Shaping a nanobody against a bacterial LytTR family transcriptional regulator

How can a binder cover a surface where oily side chains lie among charged and polar groups? That is the problem posed by this site on a bacterial LytTR family transcriptional regulator. Burying nonpolar surface is generally favorable, but each polar group shut away from water needs a new partner.

The target sequence is: MHSQYCTSGKIPGKVFIKDGERCWIVNPDEIFLLESERNYSRVYFQNNKPLVYKSLIAVEGRIDPSKFVRVNRRQIINLDFIKSTRMSPDSSMILILQNGATVEVSRRNVQRLKSVLSF

The starting nanobody (VHH) is: QVQLVESGGGSVQAGGSLRLSCAASGRTDSIKVVAWFRQAPGKERENVAVIYLALDLTYYAESVKGRFTISRDNAKNTVYLQMNSLKPEDTAVYYCAARRRLNGGKVRPSNMDYWGQGTQVTVSS

In silico complex, binder last:
């Protein structure tokens, strides 16, 4: 059991996130923000923000694109955690997340976001 | 856990206006998307308008664009459909529907979580 603590045990609908000796079993739907930090990605869920050794590009290839959207060079958000929006004076979009954090959507990603949501 | 009640339907002559209301009760903070659908006799239910609440984004069916406006009042947990320049072709039962997730794909009847019972709109020539 000790040698398999973070890498063993498949729990349906959950992912293991390891940061050093700390380990979490996470429902991916609870992840609200992924943020680039050098060669690492910071993963935000609940009150946790572990740092994983995987680039944001690599993480983007492994997540559900119907639930997560890249909003700028450094950040991917979970659509279900958007609380509100406002427009900046330069016509970029600012998202306010459920925890109060703000995220800027780059102009090219605004159009991508709108096209995913149209009917 | 969420109940939707439509109101504001009725009869009006062509060229007239009506405003529909969709009042939500229960766990309304879980709702991310509200949509209006309509169904005329003998036809399939069709999309009319959608509001993505957190994004304040709206979309309209081509047949109503420029004539209908969807809006909301967060204090009253109510979404409105303002219908102007009504035509006999707009005659239908209008349904309010809501969804808990933004990421459920494009709005269709099959991916809505909650439905109202509908309100009749009749437009006479």
């Amino acid at each position: 059991m000790h040698s398999q603590y973070c890498t063993s045990g498949k729990i349906p609908g959950k992912v293991f996130i390891k940061d050093g000796e700390r380990c979490w079993i996470v429902n991916p739907d609870e992840i609200f923000l992924l943020e680039s930090e050098r060669n690492y990605s910071r993963v935000y869920f609940q009150n946790n923000k572990p740092l994983v050794y995987k680039s944001l590009i690599a993480v983007e290839g492994r997540i559900d694109p119907s639930k997560f959207v890249r909003v700028n060079r450094r950040q991917i958000i979970n659509l279900d955690f958007i609380k509100s929006t406002r427009m900046s004076p330069d016509s970029s979009m600012i998202l306010i997340l459920q925890n109060g954090a703000t995220v800027e959507v780059s102009r090219r990603n605004v159009q991508r976001l709108k096209s995913v949501l149209s009917f | 856990q969420v109940q939707l009640v439509e109101s504001g339907g009725g009869s009006v002559q062509a060229g007239g206006s009506l405003r529909l209301s969709c009042a939500a009760s229960g766990r309304t903070d879980s709702i991310k998307v509200v949509a209006w659908f309509r169904q005329a006799p003998g036809k399939e239910r069709e999309n009319v308008a959608v509001i993505y609440l957190a994004l304040d984004l709206t979309y309209y069916a081509e047949s109503v664009k420029g004539r209908f406006t969807i809006s909301r009042d967060n204090a009253k947990n109510t979404v409105y459909l303002q219908m102007n320049s009504l035509k006999p072709e707009d005659t239908a039962v209008y349904y309010c529907a809501a969804r808990r997730r933004l990421n459920g794909g494009k709005v269709r009847p099959s991916n809505m979580d909650y439905w109202g019972q509908g309100t009749q709109v009749t437009v006479s020539s």

All structures and effects on binding described here are inferred by computation, not observed in experiments. Residues are numbered sequentially along each chain, not by an antibody scheme. Each design makes one change to the parent, the best design so far. The first parent is the starting nanobody, which has no reliably predicted position on the target.

Problem: What does N103R do, putting a long, positive side chain in the binder's CDR3 loop?

Solution: It scores below the parent. Neither the Asn103 nor the Arg103 version is placed reliably on the target, so contacts cannot explain the difference.

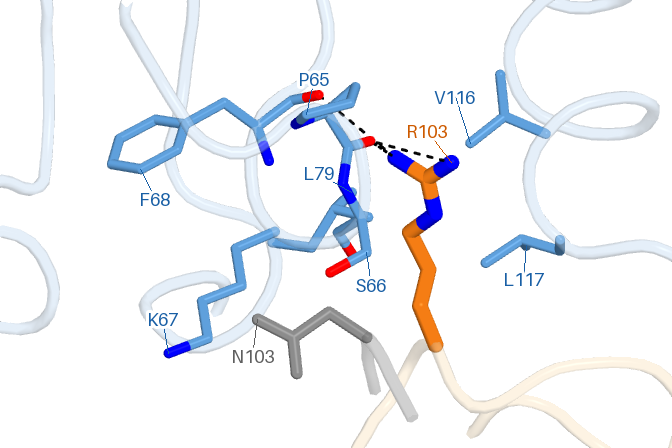
N103R, with the old side chain in gray, the new in orange and target residues, including Ser66, Lys67 and Leu79, in blue. In every panel, a dashed line is a polar contact in that particular model; the discussion ignores those that don't recur across predictions.

Problem: How does Y52E fare, trading an aromatic ring in CDR2 for a carboxylate?

Solution: This design also scores below the parent. Its placement remains uncertain, leaving no structural account of the drop.

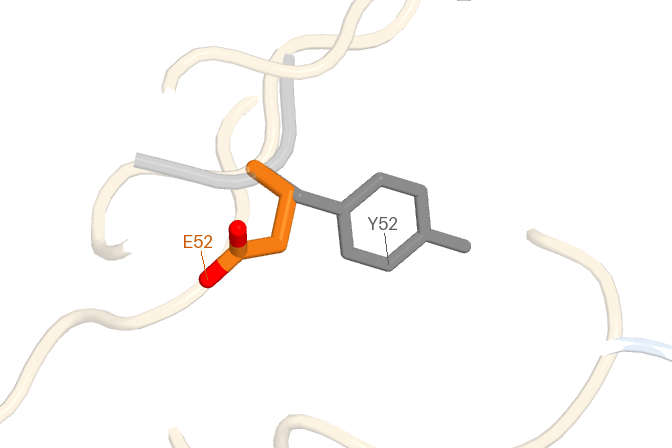
Y52E, with the designs overlaid and no target residue near enough to draw.

Problem: What follows from G105E, which gives a flexible CDR3 glycine an acidic side chain?

Solution: The score falls below the parent's. There is no trustworthy interface to inspect with either residue.

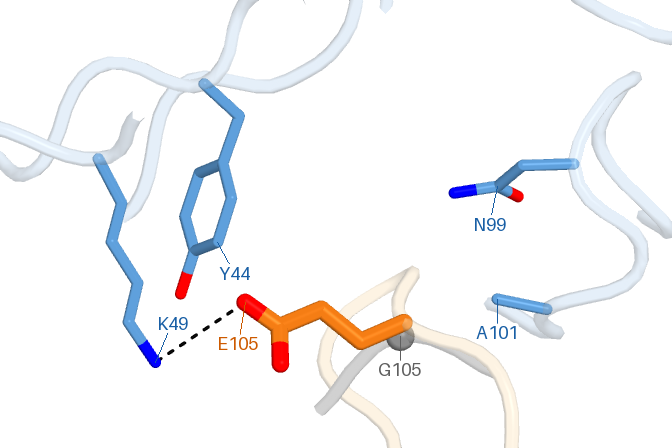
G105E in an overlay, with target Tyr44, Lys49, Asn99 and Ala101.

Problem: Does L55N help, replacing a CDR2 leucine with a polar residue of similar size?

Solution: No, it scores below the parent. The prediction again fails to settle on an arrangement, so the cause is unknown.

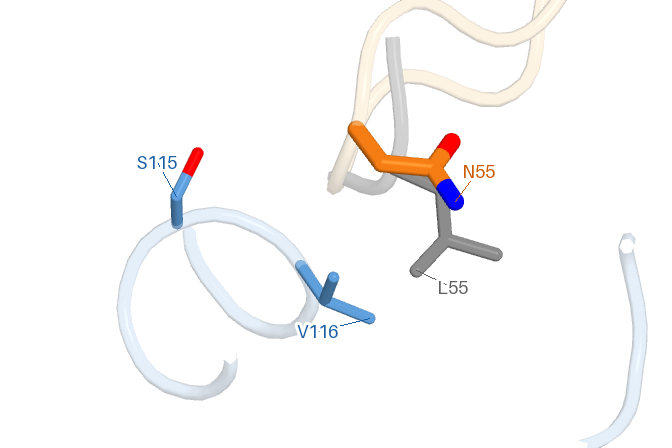
L55N in an overlay, with target Ser115 and Val116.

Problem: What happens with N103S, which exchanges the CDR3 amide for a small hydroxyl side chain?

Solution: It scores far above the parent and is carried forward. Where Asn103 gives no dependable complex, Ser103 rests against target Lys67 and hydrogen bonds to target Asp80, with a backbone hydrogen bond also linking the pair. Serine plausibly suits this spot because it offers the carboxylate a donor while letting the loop come close.

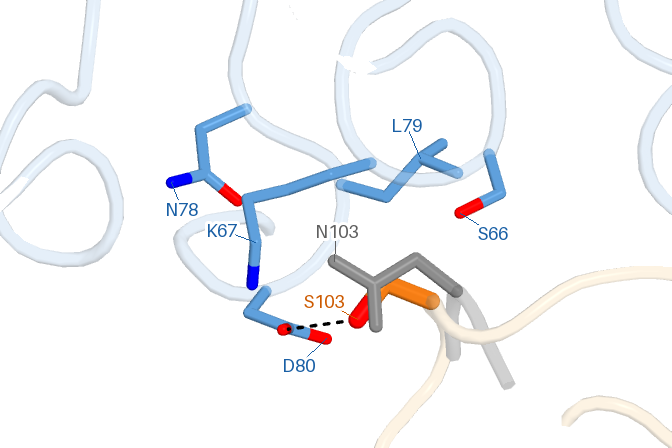
N103S, with target Ser66, Lys67, Leu79 and Asp80.

Problem: Next door in CDR3, what is the effect of adding a negative charge with L102D?

Solution: The design scores far below the parent. Leu102 lies against target Leu79 and Ile82 and has a backbone hydrogen bond to target Asp80, whereas Asp102 leaves the binder without a clear position. A carboxylate is probably unwelcome beside nonpolar side chains and another acid.

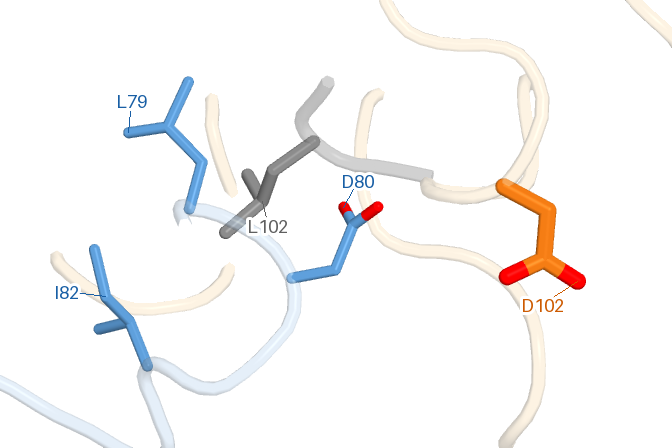
L102D in an overlay, with target Leu79, Asp80 and Ile82.

Problem: How much does Y59G matter, removing a whole side chain from CDR2?

Solution: It scores about level with the parent, which is kept. Tyr59 lies across target Lys114, Leu117, Ser118 and Phe119 and hydrogen bonds to the Lys114 backbone. Gly59 only grazes Phe119, while binder Tyr52 gains contact with Ser118. That gain may compensate in part, but the contacts do not fully explain the tolerance.

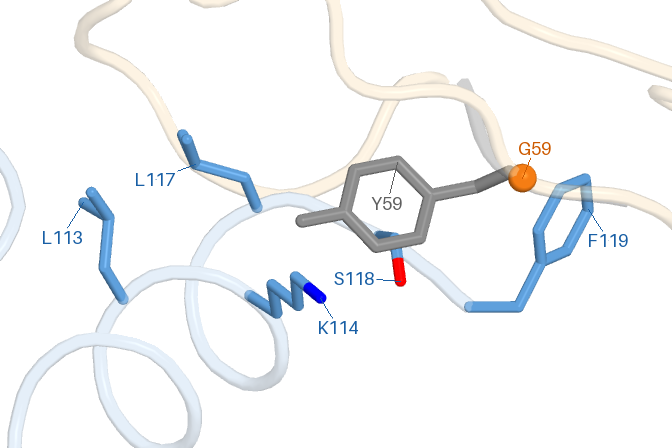
Y59G, with target Lys114, Leu117, Ser118 and Phe119.

Problem: What comes of K106Y, swapping a CDR3 lysine for an aromatic residue?

Solution: Its score is far below the parent's. Lys106 lies along Ser118 and Phe119 at the end of the target chain, and with Tyr106 the complex becomes uncertain. A slender, flexible, positive side chain may fit there in a way that a rigid ring cannot.

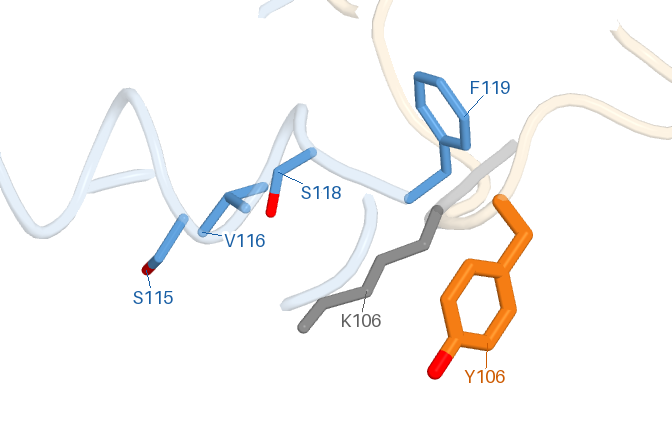
K106Y, with target Ser115, Val116, Ser118 and Phe119.

Problem: How does S103Y do, keeping a hydroxyl in CDR3 but mounting it on a ring?

Solution: It scores far below the parent. The contacts of Ser103 with target Lys67 and Asp80 give way to an unreliable placement. Tyrosine likely holds its hydroxyl too far out and needs too much room, in keeping with the results for asparagine and arginine.

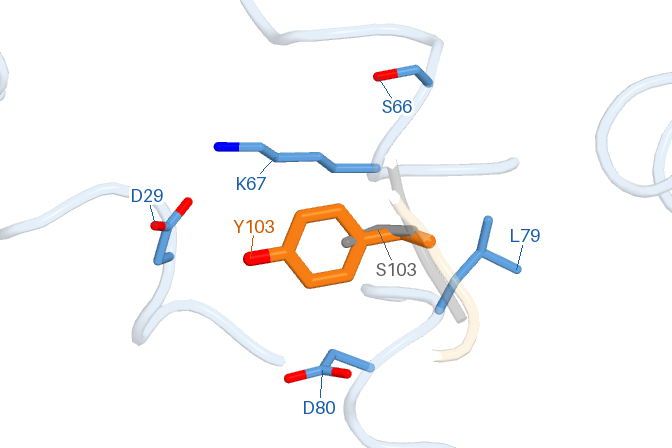
S103Y, with target Asp29, Ser66, Lys67, Leu79 and Asp80.

Problem: Where does Y59T land, with a short, branched polar residue in CDR2?

Solution: It scores below the parent. Thr59 touches only target Ser118, giving up tyrosine's broad coverage and its bond to the target Lys114 backbone. Since glycine is tolerated, lost contact cannot be the whole reason, and threonine's branching or polarity may carry its own cost.

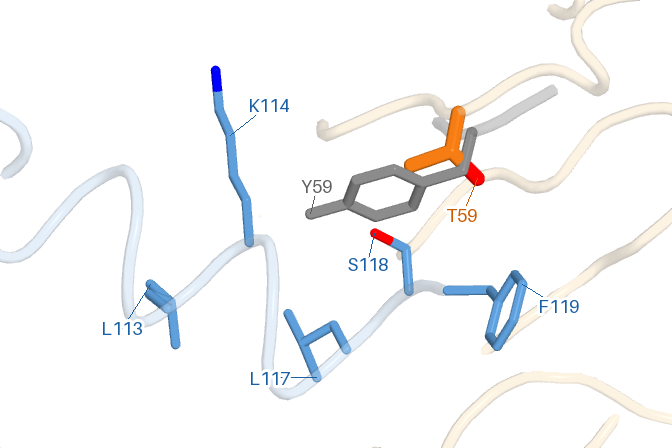
Y59T, with target Lys114, Leu117, Ser118 and Phe119.

Problem: What does one added methyl group in CDR3 do, in S103T?

Solution: The score drops far below the parent's. Thr103 keeps serine's bonds to target Asp80 and contact with Lys67, and also presses against target Ser66, Leu79 and Asp80. Binder Ala54 and Leu55 gain contact with target Ile82 and Leu117 respectively, while framework Ala61 loses target Phe119. These contacts do not explain so large a drop, though the methyl may shift how the binder sits. More contact need not mean a better design.

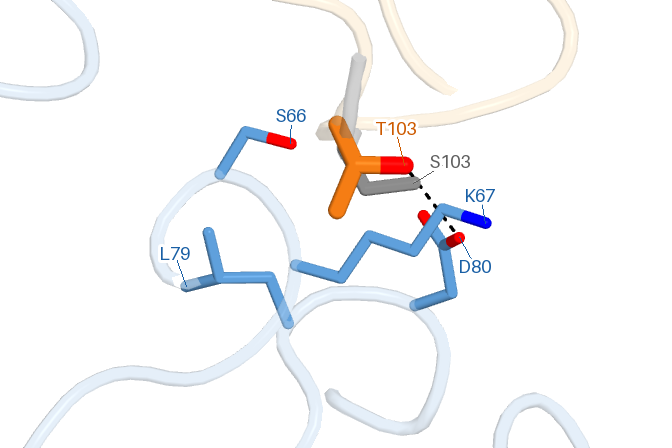
S103T, with target Ser66, Lys67, Leu79 and Asp80.

Problem: How does the CDR2 change L55N fare now that the parent carries Ser103?

Solution: This time it scores far below the parent. Leu55 nestles against target Ile82 and Thr85, with a backbone hydrogen bond to Thr85, but the Asn55 design has no settled position. An amide seems a poor substitute for hydrocarbon on this patch.

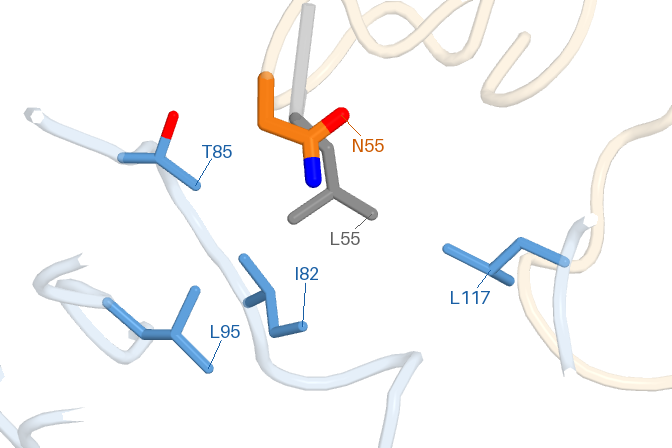
L55N in an overlay, with target Ile82, Thr85, Leu95 and Leu117.

Problem: What is the result of Y52V, placing a small nonpolar residue in CDR2?

Solution: The design scores below the parent. Tyr52 leans on target Leu117 and hydrogen bonds to its backbone, while Val52 meets target Phe119 instead. Binder Val33 and Val107 also reach Phe119, but binder Asn47 and Ala61 lose it, and binder Tyr59 loses Leu117. The rearranged packing apparently does not repay the loss of the ring and its hydrogen bond.

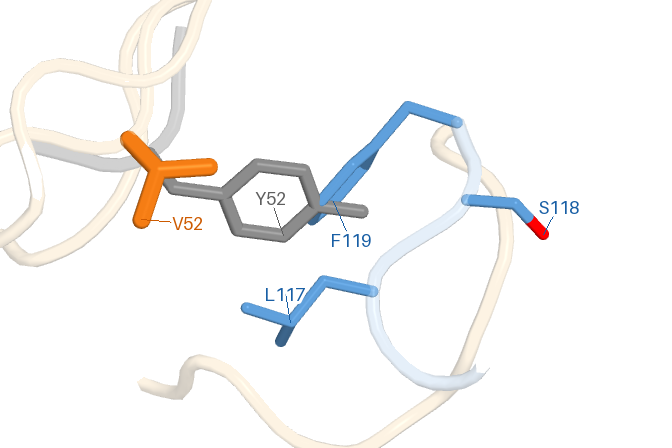
Y52V, with target Leu117, Ser118 and Phe119.

Problem: Does a positive charge suit CDR3 position 102, as in L102R?

Solution: No, the score is far below the parent's. Leucine's contacts with target Leu79 and Ile82 are replaced by an uncertain arrangement, even though target Asp80 offers an opposite charge nearby. Taken with L102D, this suggests that the spot disfavors charge of either sign.

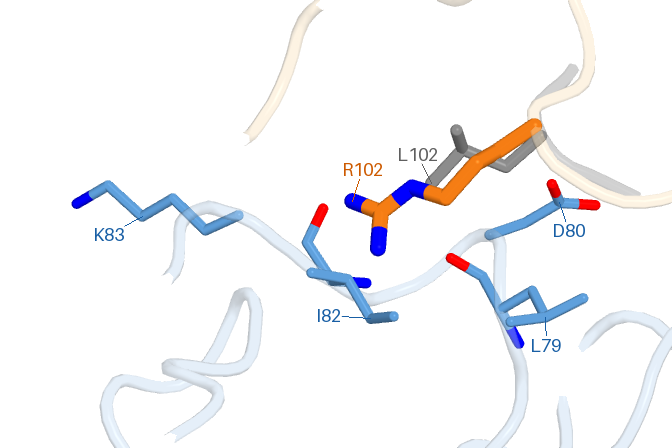
L102R in an overlay, with target Leu79, Asp80, Ile82 and Lys83.

Problem: What happens when S103A removes the hydroxyl from this CDR3 serine?

Solution: It scores below the parent. Ala103 touches target Lys67 and Leu79 and retains the backbone bond to Asp80, but the side-chain bond is gone, and binder Ala61 loses target Phe119. The drop is milder than with threonine or tyrosine, suggesting that small size matters most and the hydroxyl adds to it.

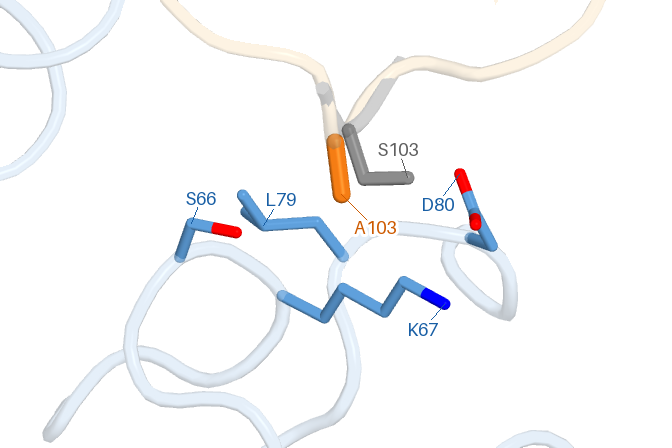
S103A, with target Ser66, Lys67, Leu79 and Asp80.

Problem: What happens when L102A trims the neighboring CDR3 leucine to a methyl group?

Solution: The design scores above the parent and replaces it. Ala102 keeps the contact with target Leu79 and the backbone bond to Asp80. It no longer reaches target Ile82, but binder Ala54 now does, and binder Lys106 gains a hydrogen bond to the target Ser118 backbone. A smaller, still nonpolar residue may let the surrounding loops settle closer.

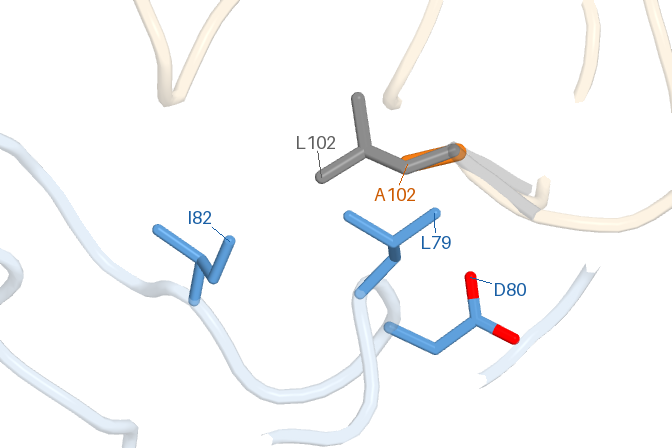
L102A, with target Leu79, Asp80 and Ile82.

Problem: How does the same trimming work in CDR2, with L55A?

Solution: It scores far below the parent. Ala55 retains the backbone bond to target Thr85 but loses leucine's packing against Ile82 and Thr85. The main-chain bond between binder Ala54 and Thr85 also disappears, as does the bond from binder Lys106 to target Ser118. With asparagine faring poorly too, leucine's nonpolar bulk appears to steady the wider interface.

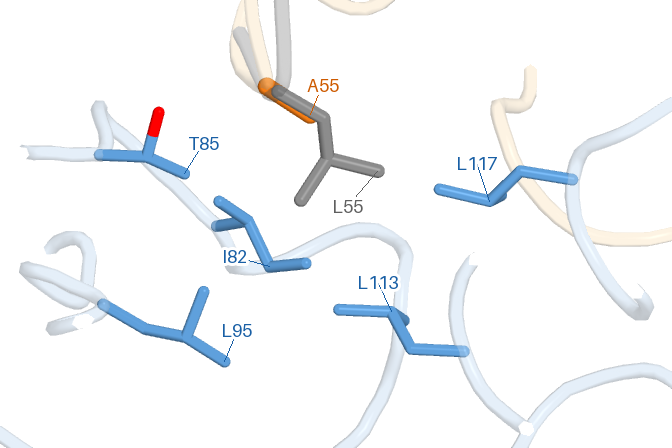
L55A, with target Ile82, Thr85, Leu95, Leu113 and Leu117.

Problem: What does Y59F do, keeping the CDR2 ring without its hydroxyl?

Solution: The score rises above the parent's, and the change is kept. Phe59 still covers target Lys114, Leu117, Ser118 and Phe119, without the bond to the Lys114 backbone, and binder Leu57 gains contact with target Met93. That bond seems dispensable, as the glycine design also suggests, and releasing it may let the ring and its neighbors fit better.

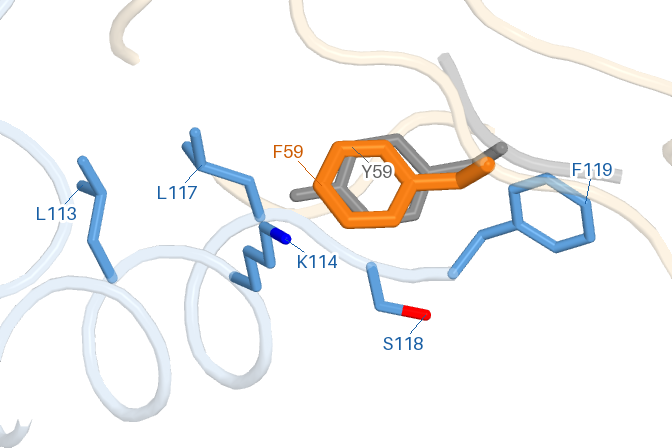
Y59F, with target Lys114, Leu117, Ser118 and Phe119.

The best design overall is Y59F/L102A/N103S, which scores far above the start and has a confidently predicted interface. Its sequence is: QVQLVESGGGSVQAGGSLRLSCAASGRTDSIKVVAWFRQAPGKERENVAVIYLALDLTFYAESVKGRFTISRDNAKNTVYLQMNSLKPEDTAVYYCAARRRASGGKVRPSNMDYWGQGTQVTVSS

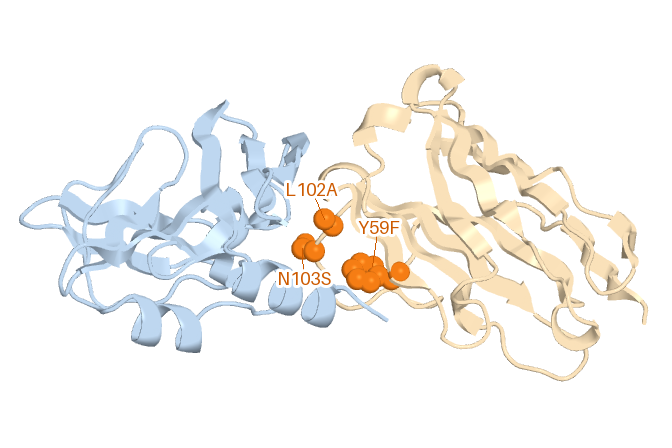
The whole final complex, with the target pale blue, the binder pale orange and the side chains changed by Y59F/L102A/N103S as orange spheres.

What does this target want from a binder? Around target Lys67, Leu79 and Asp80, the predictions favor small CDR3 residues that bring the backbone close: nonpolar alanine at 102 and hydrogen-bonding serine at 103. Beside them, binder Arg101 forms a salt bridge with Asp80, despite lying near the like charge of Lys67, and binder Gly104 pairs its backbone with that of target Ser66.

Elsewhere the predictions favor larger side chains. Binder Leu55 covers target Ile82 and Thr85, binder Tyr52 offers a ring and a hydrogen bond to target Leu117, and binder Lys106 bonds to the backbone of target Ser115 and Ser118. Phenylalanine is the best residue tried at binder position 59, joining Asn47, Val50 and Ala61 around target Phe119.

The predictions disfavor charge at binder position 102, anything larger than serine at 103, a small or polar residue at 55, threonine at 59, loss of the ring at 52 and tyrosine at 106.